# Reading an antibody interface on a plant repeat protein

The target is a flowering-plant protein annotated as "Pentacotripeptide-repeat region of PRORP domain-containing protein", possibly just one domain of it. The site is a mostly helical surface that mixes charged and hydrophobic side chains.

Target sequence: MVKDLDKENLVPNASTFSALIAGQCVRNNSERAFLVYRSMVRSGFSPNENTFQMLVSAFCKNDDFDGAVQVLRDMMDRFMTPDSSILSEVCSGLCRCGRKQLALKLCSEMEAKRLLPQGFDREKIVITSHENETSNLTC

Starting antibody Fv: VH: QVQLQQPGTELVNPGASLKMSCKTSGYTFTDHNMHWVKQTPGQGLEWIGAIDPEIGDTSYSQKFKGKATLTTDTSSSTAYMQLSSLTSEDSAVYYCARDKLLTIYYWGQGTSVTVSS VL: QIVLTQSPSSLAVSVGEKVTLSCKSSQSLLYNDENINDLAWYQQKSGRSPKLLLHWRGIQASGVPDRFTGSGSGTDFTLTISSVKAEDLAVYYCQQADFPSSTFGGGTKLEIK

Here is the predicted structure of the unmutated complex.
Amino acid sequence: MVKDLDKENLVPNASTFSALIAGQCVRNNSERAFLVYRSMVRSGFSPNENTFQMLVSAFCKNDDFDGAVQVLRDMMDRFMTPDSSILSEVCSGLCRCGRKQLALKLCSEMEAKRLLPQGFDREKIVITSHENETSNLTC
Amino acid sequence: QVQLQQPGTELVNPGASLKMSCKTSGYTFTDHNMHWVKQTPGQGLEWIGAIDPEIGDTSYSQKFKGKATLTTDTSSSTAYMQLSSLTSEDSAVYYCARDKLLTIYYWGQGTSVTVSS
Amino acid sequence: QIVLTQSPSSLAVSVGEKVTLSCKSSQSLLYNDENINDLAWYQQKSGRSPKLLLHWRGIQASGVPDRFTGSGSGTDFTLTISSVKAEDLAVYYCQQADFPSSTFGGGTKLEIK
């Protein structure tokens, strides 16, 4: 928890927060990474694209697509475009969880804001949405 | 699957202390914060506090500082809340709950505490 | 400390009606002027534990019907039920998390008539 960094009037900088987030992502602890990310923002620092993409990837590795979508929406609010591979991973995961409409909505929102990554194939989402999905994953 | 097990009822005398348990399963206990919530009829839900089981850090609502003490036992994956100096105003249902994305997502069934007058 | 005020405290509506429930925060929930609103909504049916309805940004939790939507920013937030069903009889709570602390609203009781 970032609280221990504040005990002795230590003031973390953006590099400190980014290193803590990366450490939690390496441990596949997306929830702890998210806590550090929110502390970073509260302290007046903004994550860079690499930090956001590590967060999204960590959530995807945990099959936590609610978390992945939350971070992607935070990226969109900052006018950041995710890598095509990251967006594809989130959309594929949402489809596997029976949440294809959310994947389509997310992509439409990105396109409307001109944040859809170059080379992203929306047709893969359409094809997946015509198939039956299982909804047994925690999403 | 995530499960939080709480005792169903506790009947206690005024002035006593009560330590109630929340036994967890289905996830790595130290990876998530544990929250405690009080519910009385007519007062709704009141957040009491949270504990980080990995490092032992706690946070309390100002109303419950000095009333509630949160601890964990990582070897048994169990969270505890102790309420001190019980009065009839402490009669309530107490939930433990695990967070997800800063929401309080997985809830125990609650412990109904009655402080007899 | 942030105070959440919910209104109305109770209401009764017919099946099929649209319902909006209000949650007002004593302080803005925007982090450092960013458009991030940390407010969630919960449903609690009688005799049951609370259940998360909407995550931050008004996103439905898994298994929550599409008729439940959230909106609002800063200090004023709403939960909308587009077409109420009998099973929606419950108390609804808003919650903010300014970790390490958190606050619930006082709740709105929804009755079906």

HC and LC mark the antibody's heavy and light chains, and residues without a chain label belong to the target. Numbering runs sequentially along each chain rather than following an antibody scheme. All structures and binding outcomes here are computed, not measured. Each step modifies the reference, meaning the best design so far.

## The loops around R32 and the D74/D77 patch

Step 1 is HC E54->I + LC N32->G. HC E54 forms a salt bridge with R27, while LC N32 only grazes V41 and G44. Predicted affinity is about unchanged, and the starting design remains the reference. The isoleucine brushes R32 and the glycine has no lasting contact, which suggests that the R27 bridge is dispensable.

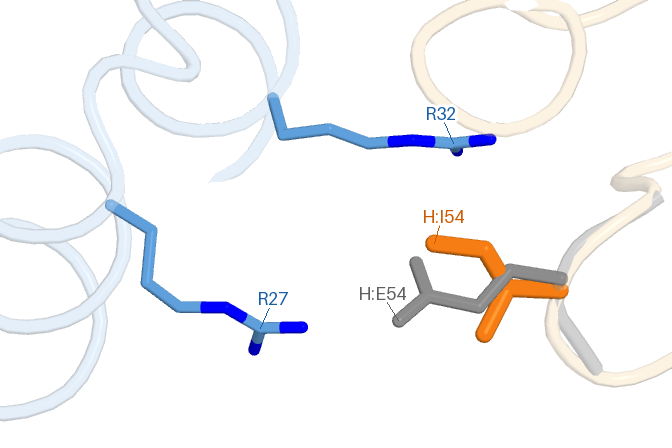
HC E54->I beside R27 and R32, with the old side chain gray, the new one orange and target residues blue. Each close-up shows one of several predicted models, with close polar atoms joined by dashes; the description keeps to bonds found in a majority of the models.

Step 2 tries HC T30->R + HC D52->N. Both original residues hold R32, the threonine by a backbone hydrogen bond and the aspartate by a salt bridge. The predicted effect is strongly negative, and the pair is dropped. No reliable pose emerges, but removing an acid and adding a positive charge beside a target arginine is plausibly unfavorable.

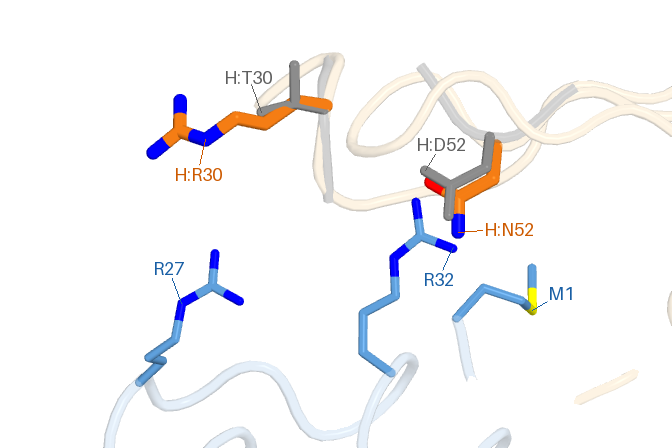
HC T30->R + HC D52->N overlaid on the reference pose, with M1, R27 and R32.

In step 3, LC R57->A + LC D98->G, the arginine being replaced lies against R73 and pairs with D74 and D77, while the aspartate pairs with R42. The modelled interaction gets much weaker, so the reference stands. The variant cannot be placed with confidence. Lost charge pairing is the likely cause, though either replacement could be responsible.

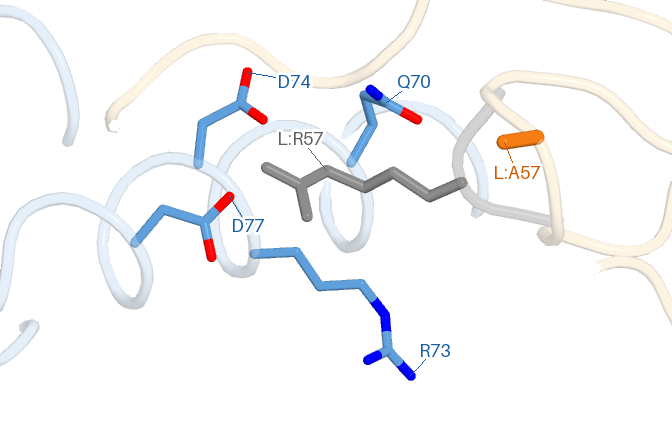
LC R57->A overlaid on the reference pose, with Q70, R73, D74 and D77.

Step 4 makes HC D52->A + HC P53->I, replacing the aspartate that bridges to R32 and a proline that skims the same residue. Predicted affinity decreases, and neither is kept. The alanine just reaches K3, and the isoleucine finds no stable partner. HC D31 picks up a salt bridge to R32 but leaves N29, and HC T30 loses its hydrogen bond. This rearrangement apparently fails to make up for the original grip on R32.

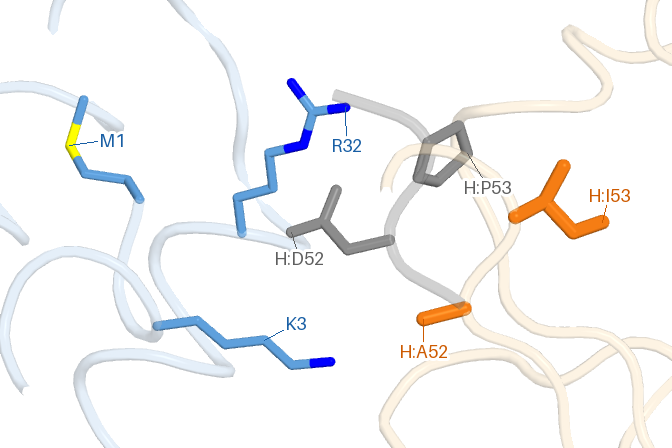
HC D52->A + HC P53->I with M1, K3 and R32.

Step 5 combines HC Y106->F + LC R57->Y. HC Y106 has no regular target contact, whereas LC R57 engages R73, D74 and D77. The modelled interface deteriorates sharply, and the reference stays. There is no dependable pose to inspect, but suspicion falls on LC 57, since tyrosine cannot supply a positive charge to the acidic patch.

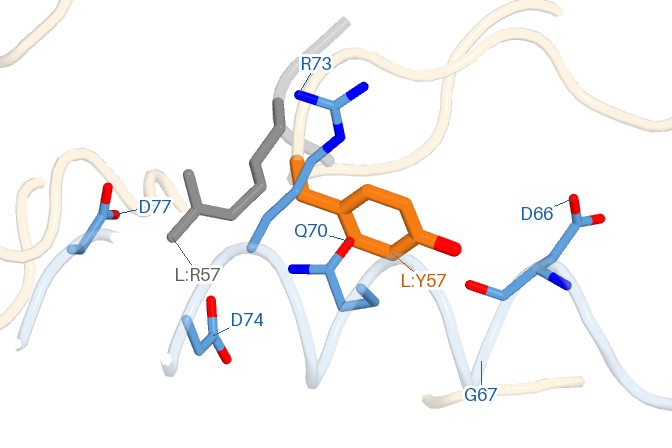
LC R57->Y overlaid on the reference pose, with D66, G67, Q70, R73, D74 and D77.

## The F34 surface and the CDR-L1 edge

Step 6 is HC L101->D + LC I36->P. The leucine nestles against E31, F34, F59, D66 and G67, with a backbone hydrogen bond to E31. The isoleucine lightly contacts Y37, R38, D74, D77 and R78. The pair is expected to reduce affinity greatly and is discarded. Without a trustworthy pose, the cause is uncertain: aspartate may be repelled by E31 and D66, or proline may distort CDR-L1.

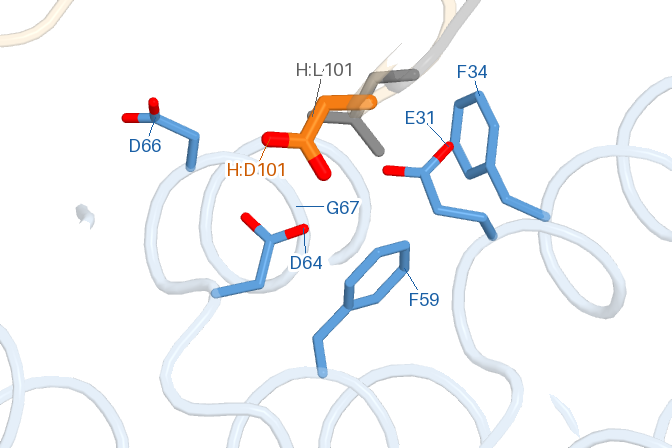
HC L101->D overlaid on the reference pose, with E31, F34, F59, D64, D66 and G67.

Step 7, HC N33->Q + LC E34->Y, replaces an asparagine hydrogen-bonded to R32 and a glutamate paired with R78. The predicted effect is roughly neutral, leaving the reference in place. The glutamine merely brushes L35, and HC D31 loosens its hold on N29 and R32. The tyrosine rests on V41 and R78, so new packing may offset the lost polar contacts.

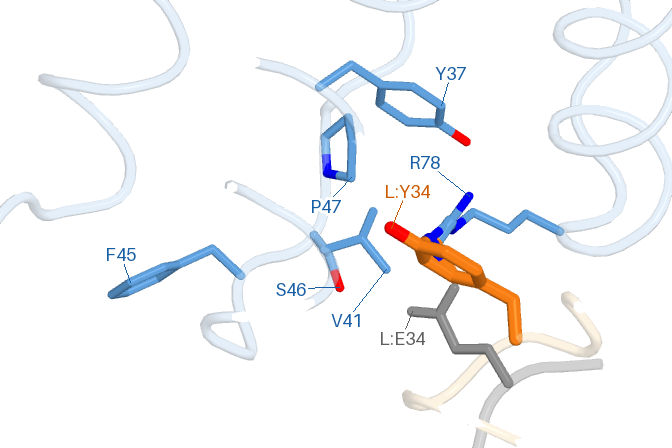
LC E34->Y with Y37, V41, F45, S46, P47 and R78.

Step 8 brings LC Y31->H + LC S102->Y. LC Y31 leans on R42, and LC S102 has no persistent target contact. Predicted affinity increases, and this becomes the reference. The histidine still lies against R42, and the new tyrosine stays off the target. Nearby, LC E34 gains a salt bridge to R38 and LC I36 settles against D74. The benefit may come from repositioning CDR-L1, but it cannot be assigned to either replacement.

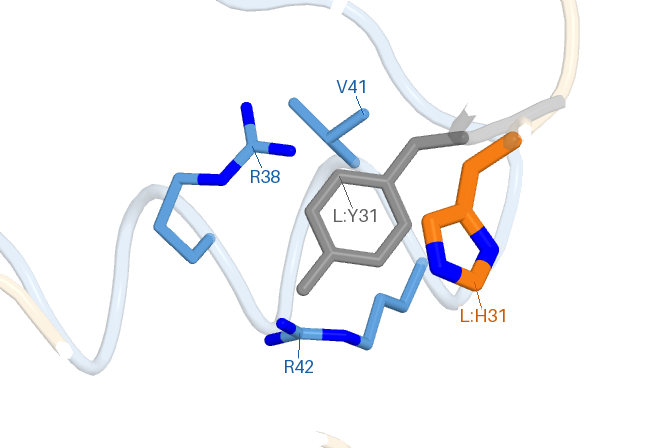
LC Y31->H with R38, V41 and R42.

## CDR-L2 and the charge pairs across the site

Step 9 tests LC E34->S + LC R57->A. The glutamate now bridges to R38 and R78 and touches V41, while the arginine contacts R73 and pairs with D74 and D77. The modelled interaction gets far weaker, and the variant is set aside. The antibody adopts a different pose, with the serine faintly touching T16, A19 and L20 and the alanine unengaged. Losing these charge pairs probably leaves too little to fix the original orientation.

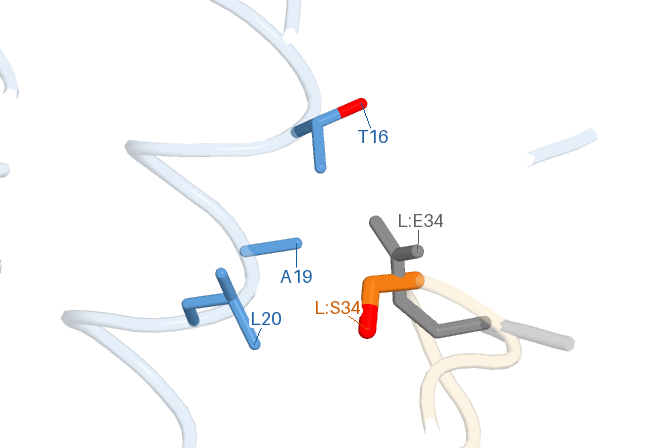
LC E34->S with T16, A19 and L20, the reference binder overlaid on the variant's pose.

Step 10 is HC D31->Q + LC R57->V. HC D31 sits against N29 and bonds to R32 through its backbone, and LC R57 holds the R73, D74 and D77 patch. Predicted affinity decreases steeply, so neither replacement carries forward. No convincing pose is found. Valine, like alanine and tyrosine, is uncharged, which again points to LC 57, although the glutamine may contribute.

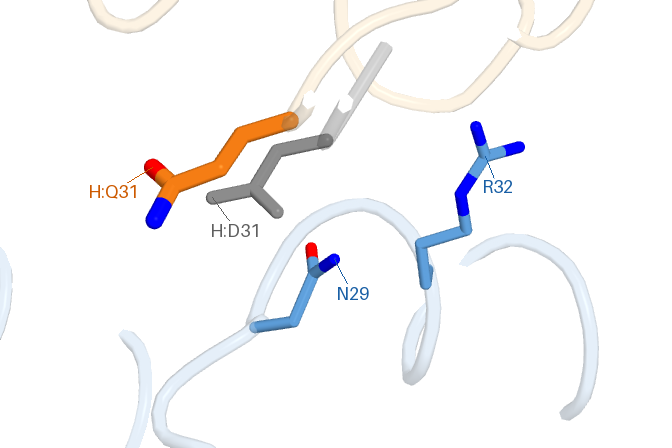
HC D31->Q overlaid on the reference pose, with N29 and R32.

Step 11 makes HC D52->E + LC R57->K, changing the salt-bridge partners of R32 and of D74 and D77, respectively. The modelled interaction is about as strong as before, and the reference is retained. Glutamate still pairs with R32, and lysine with D74 and D77, though the packing against R73 is gone. At these positions, charge seems to matter more than exact shape.

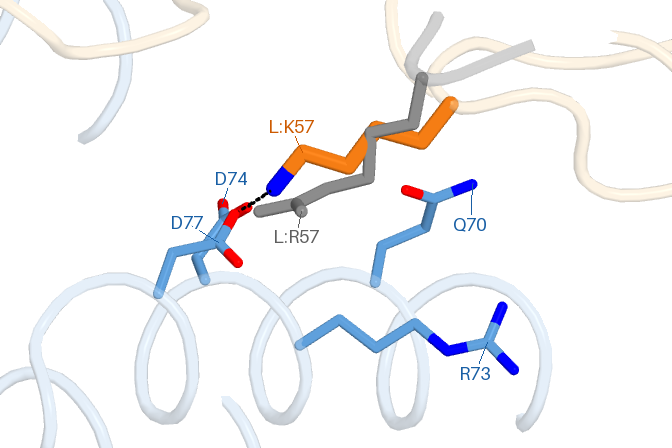
LC R57->K with Q70, R73, D74 and D77.

## The R38/R42 helix and CDR-H3

Step 12 introduces LC E34->D + LC I59->L. The glutamate pairs with R38 and R78 and rests on V41, while the isoleucine hardly reaches R73. The modelled interface improves, and both replacements enter the reference. In a shifted pose, the aspartate lies against V41 and R42 and forms a salt bridge with R42, and the leucine packs against R73. LC H31 gains a hydrogen bond to R42, LC D33 meets V41 and R42, and HC D57 is no longer close to the like-charged D4. A closer fit around R42 is a plausible reason, but the leucine could matter too.

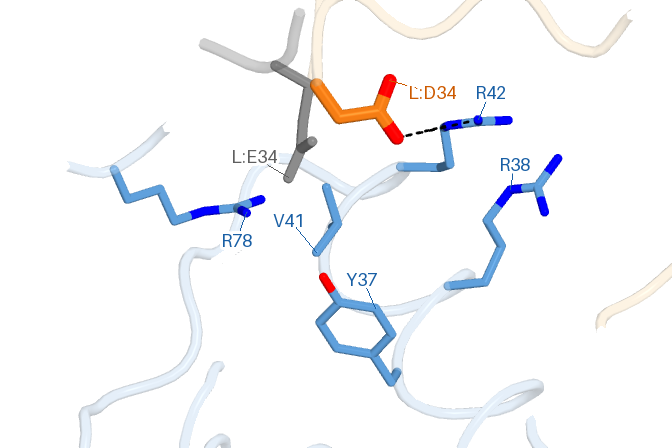
LC E34->D with Y37, R38, V41, R42 and R78.

Step 13 is LC D34->Y + LC D38->Y. LC D34 touches V41 and pairs with R42, and LC D38 bridges to R38 and R42. The predicted effect is negative, so the aspartates stay. The pose moves, neither tyrosine keeps a target contact, and LC H31 loses R42. Tyrosine at LC 34 is tolerated in step 7, which makes LC 38 the likelier cause, although the surrounding design differs.

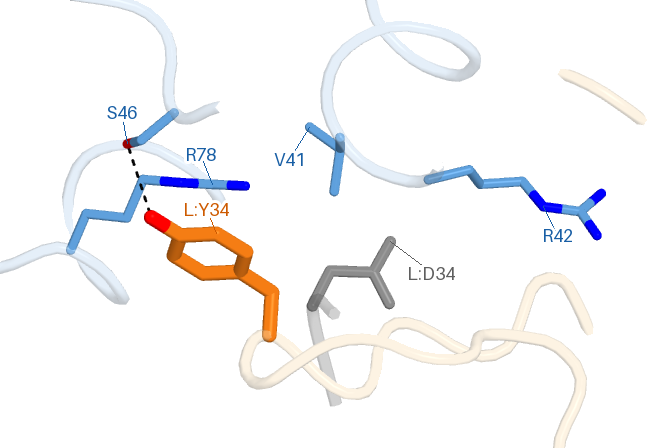
LC D34->Y with V41, R42, S46 and R78.

Step 14 tries HC L101->S + HC Y106->K. The leucine contacts F34, F59, D66 and G67 and bonds to E31 through its backbone, while the tyrosine has no steady partner. Predicted affinity hardly changes, and the reference holds. Serine keeps the backbone bond and the F34 contact and adds a side-chain hydrogen bond to E31. The lysine remains unengaged. Polar bonding may compensate for lost packing, so step 6 probably reflects the added charge or the proline more than the missing leucine.

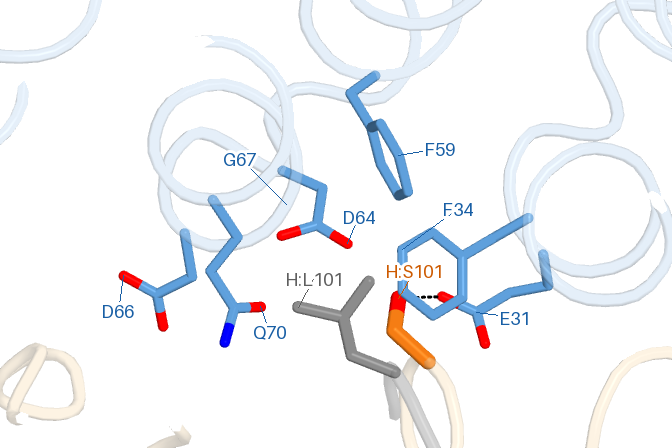
HC L101->S with E31, F34, F59, D64, D66, G67 and Q70.

Step 15 combines HC T103->S + LC D33->G. The threonine makes no consistent target contact, and the aspartate lies against V41 and R42. The modelled interaction gets stronger, making this the new reference. The serine also stays off the target and the glycine only skims V41, so their own contacts do not explain the gain. Elsewhere, LC D34 adds a bridge to R38, LC H55 meets D66 and LC W56 meets F34, while LC L59 leaves R73. The smaller residues may let neighboring loops settle.

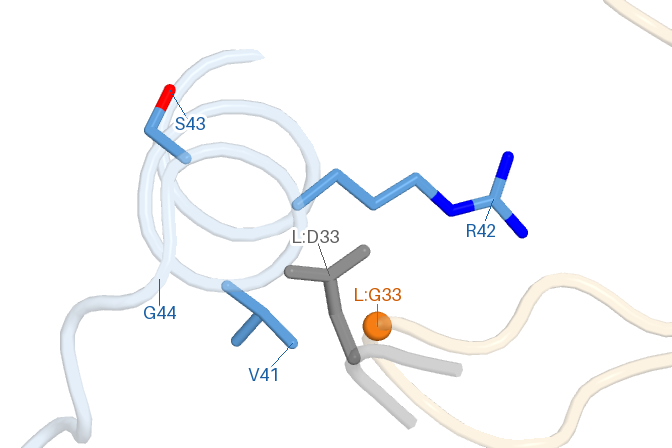
LC D33->G with V41, R42, S43 and G44.

## The whole interface

The best design is the one from step 15, carrying HC T103->S + LC Y31->H + LC D33->G + LC E34->D + LC I59->L + LC S102->Y. Together these are expected to enhance affinity greatly over the start, and the interface is modelled with confidence.

Final design: VH: QVQLQQPGTELVNPGASLKMSCKTSGYTFTDHNMHWVKQTPGQGLEWIGAIDPEIGDTSYSQKFKGKATLTTDTSSSTAYMQLSSLTSEDSAVYYCARDKLLSIYYWGQGTSVTVSS VL: QIVLTQSPSSLAVSVGEKVTLSCKSSQSLLHNGDNINDLAWYQQKSGRSPKLLLHWRGLQASGVPDRFTGSGSGTDFTLTISSVKAEDLAVYYCQQADFPSYTFGGGTKLEIK

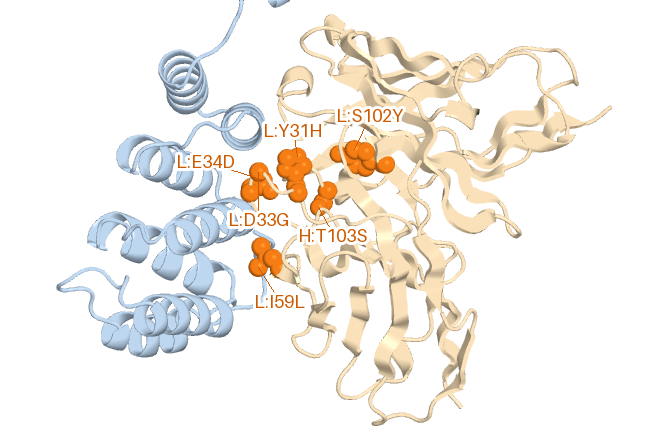
The whole final complex, with the target pale blue, the binder pale orange and side chains that differ from the start as orange spheres.

The predictions favor a binder that matches this target's charges patch by patch. That means arginine or lysine at LC 57 for D74 and D77, aspartate or glutamate at HC 52 for R32, and aspartates at LC 34 and LC 38 for R38 and R42, with LC H31 alongside. HC K100, which is never varied, adds a positive charge facing D64 and D66.

Between these patches, HC L101, HC L102 and LC W56 cover F34. HC 101 appears to accept leucine or serine, both of which preserve the backbone bond to E31. The favored design also has small residues at LC 33 and HC 103, and a leucine at LC 59 that ends up against D66, Q70 and the target's L102.

The predictions argue against uncharged residues at LC 57 or HC 52 and against replacing the acids at LC 34 and LC 38 together with bulky aromatics. An acid at HC 101 combined with proline at LC 36 is also disfavored. Because every step changes two residues, these single-position preferences are inferences, and the positive charge at LC 57 is the best supported.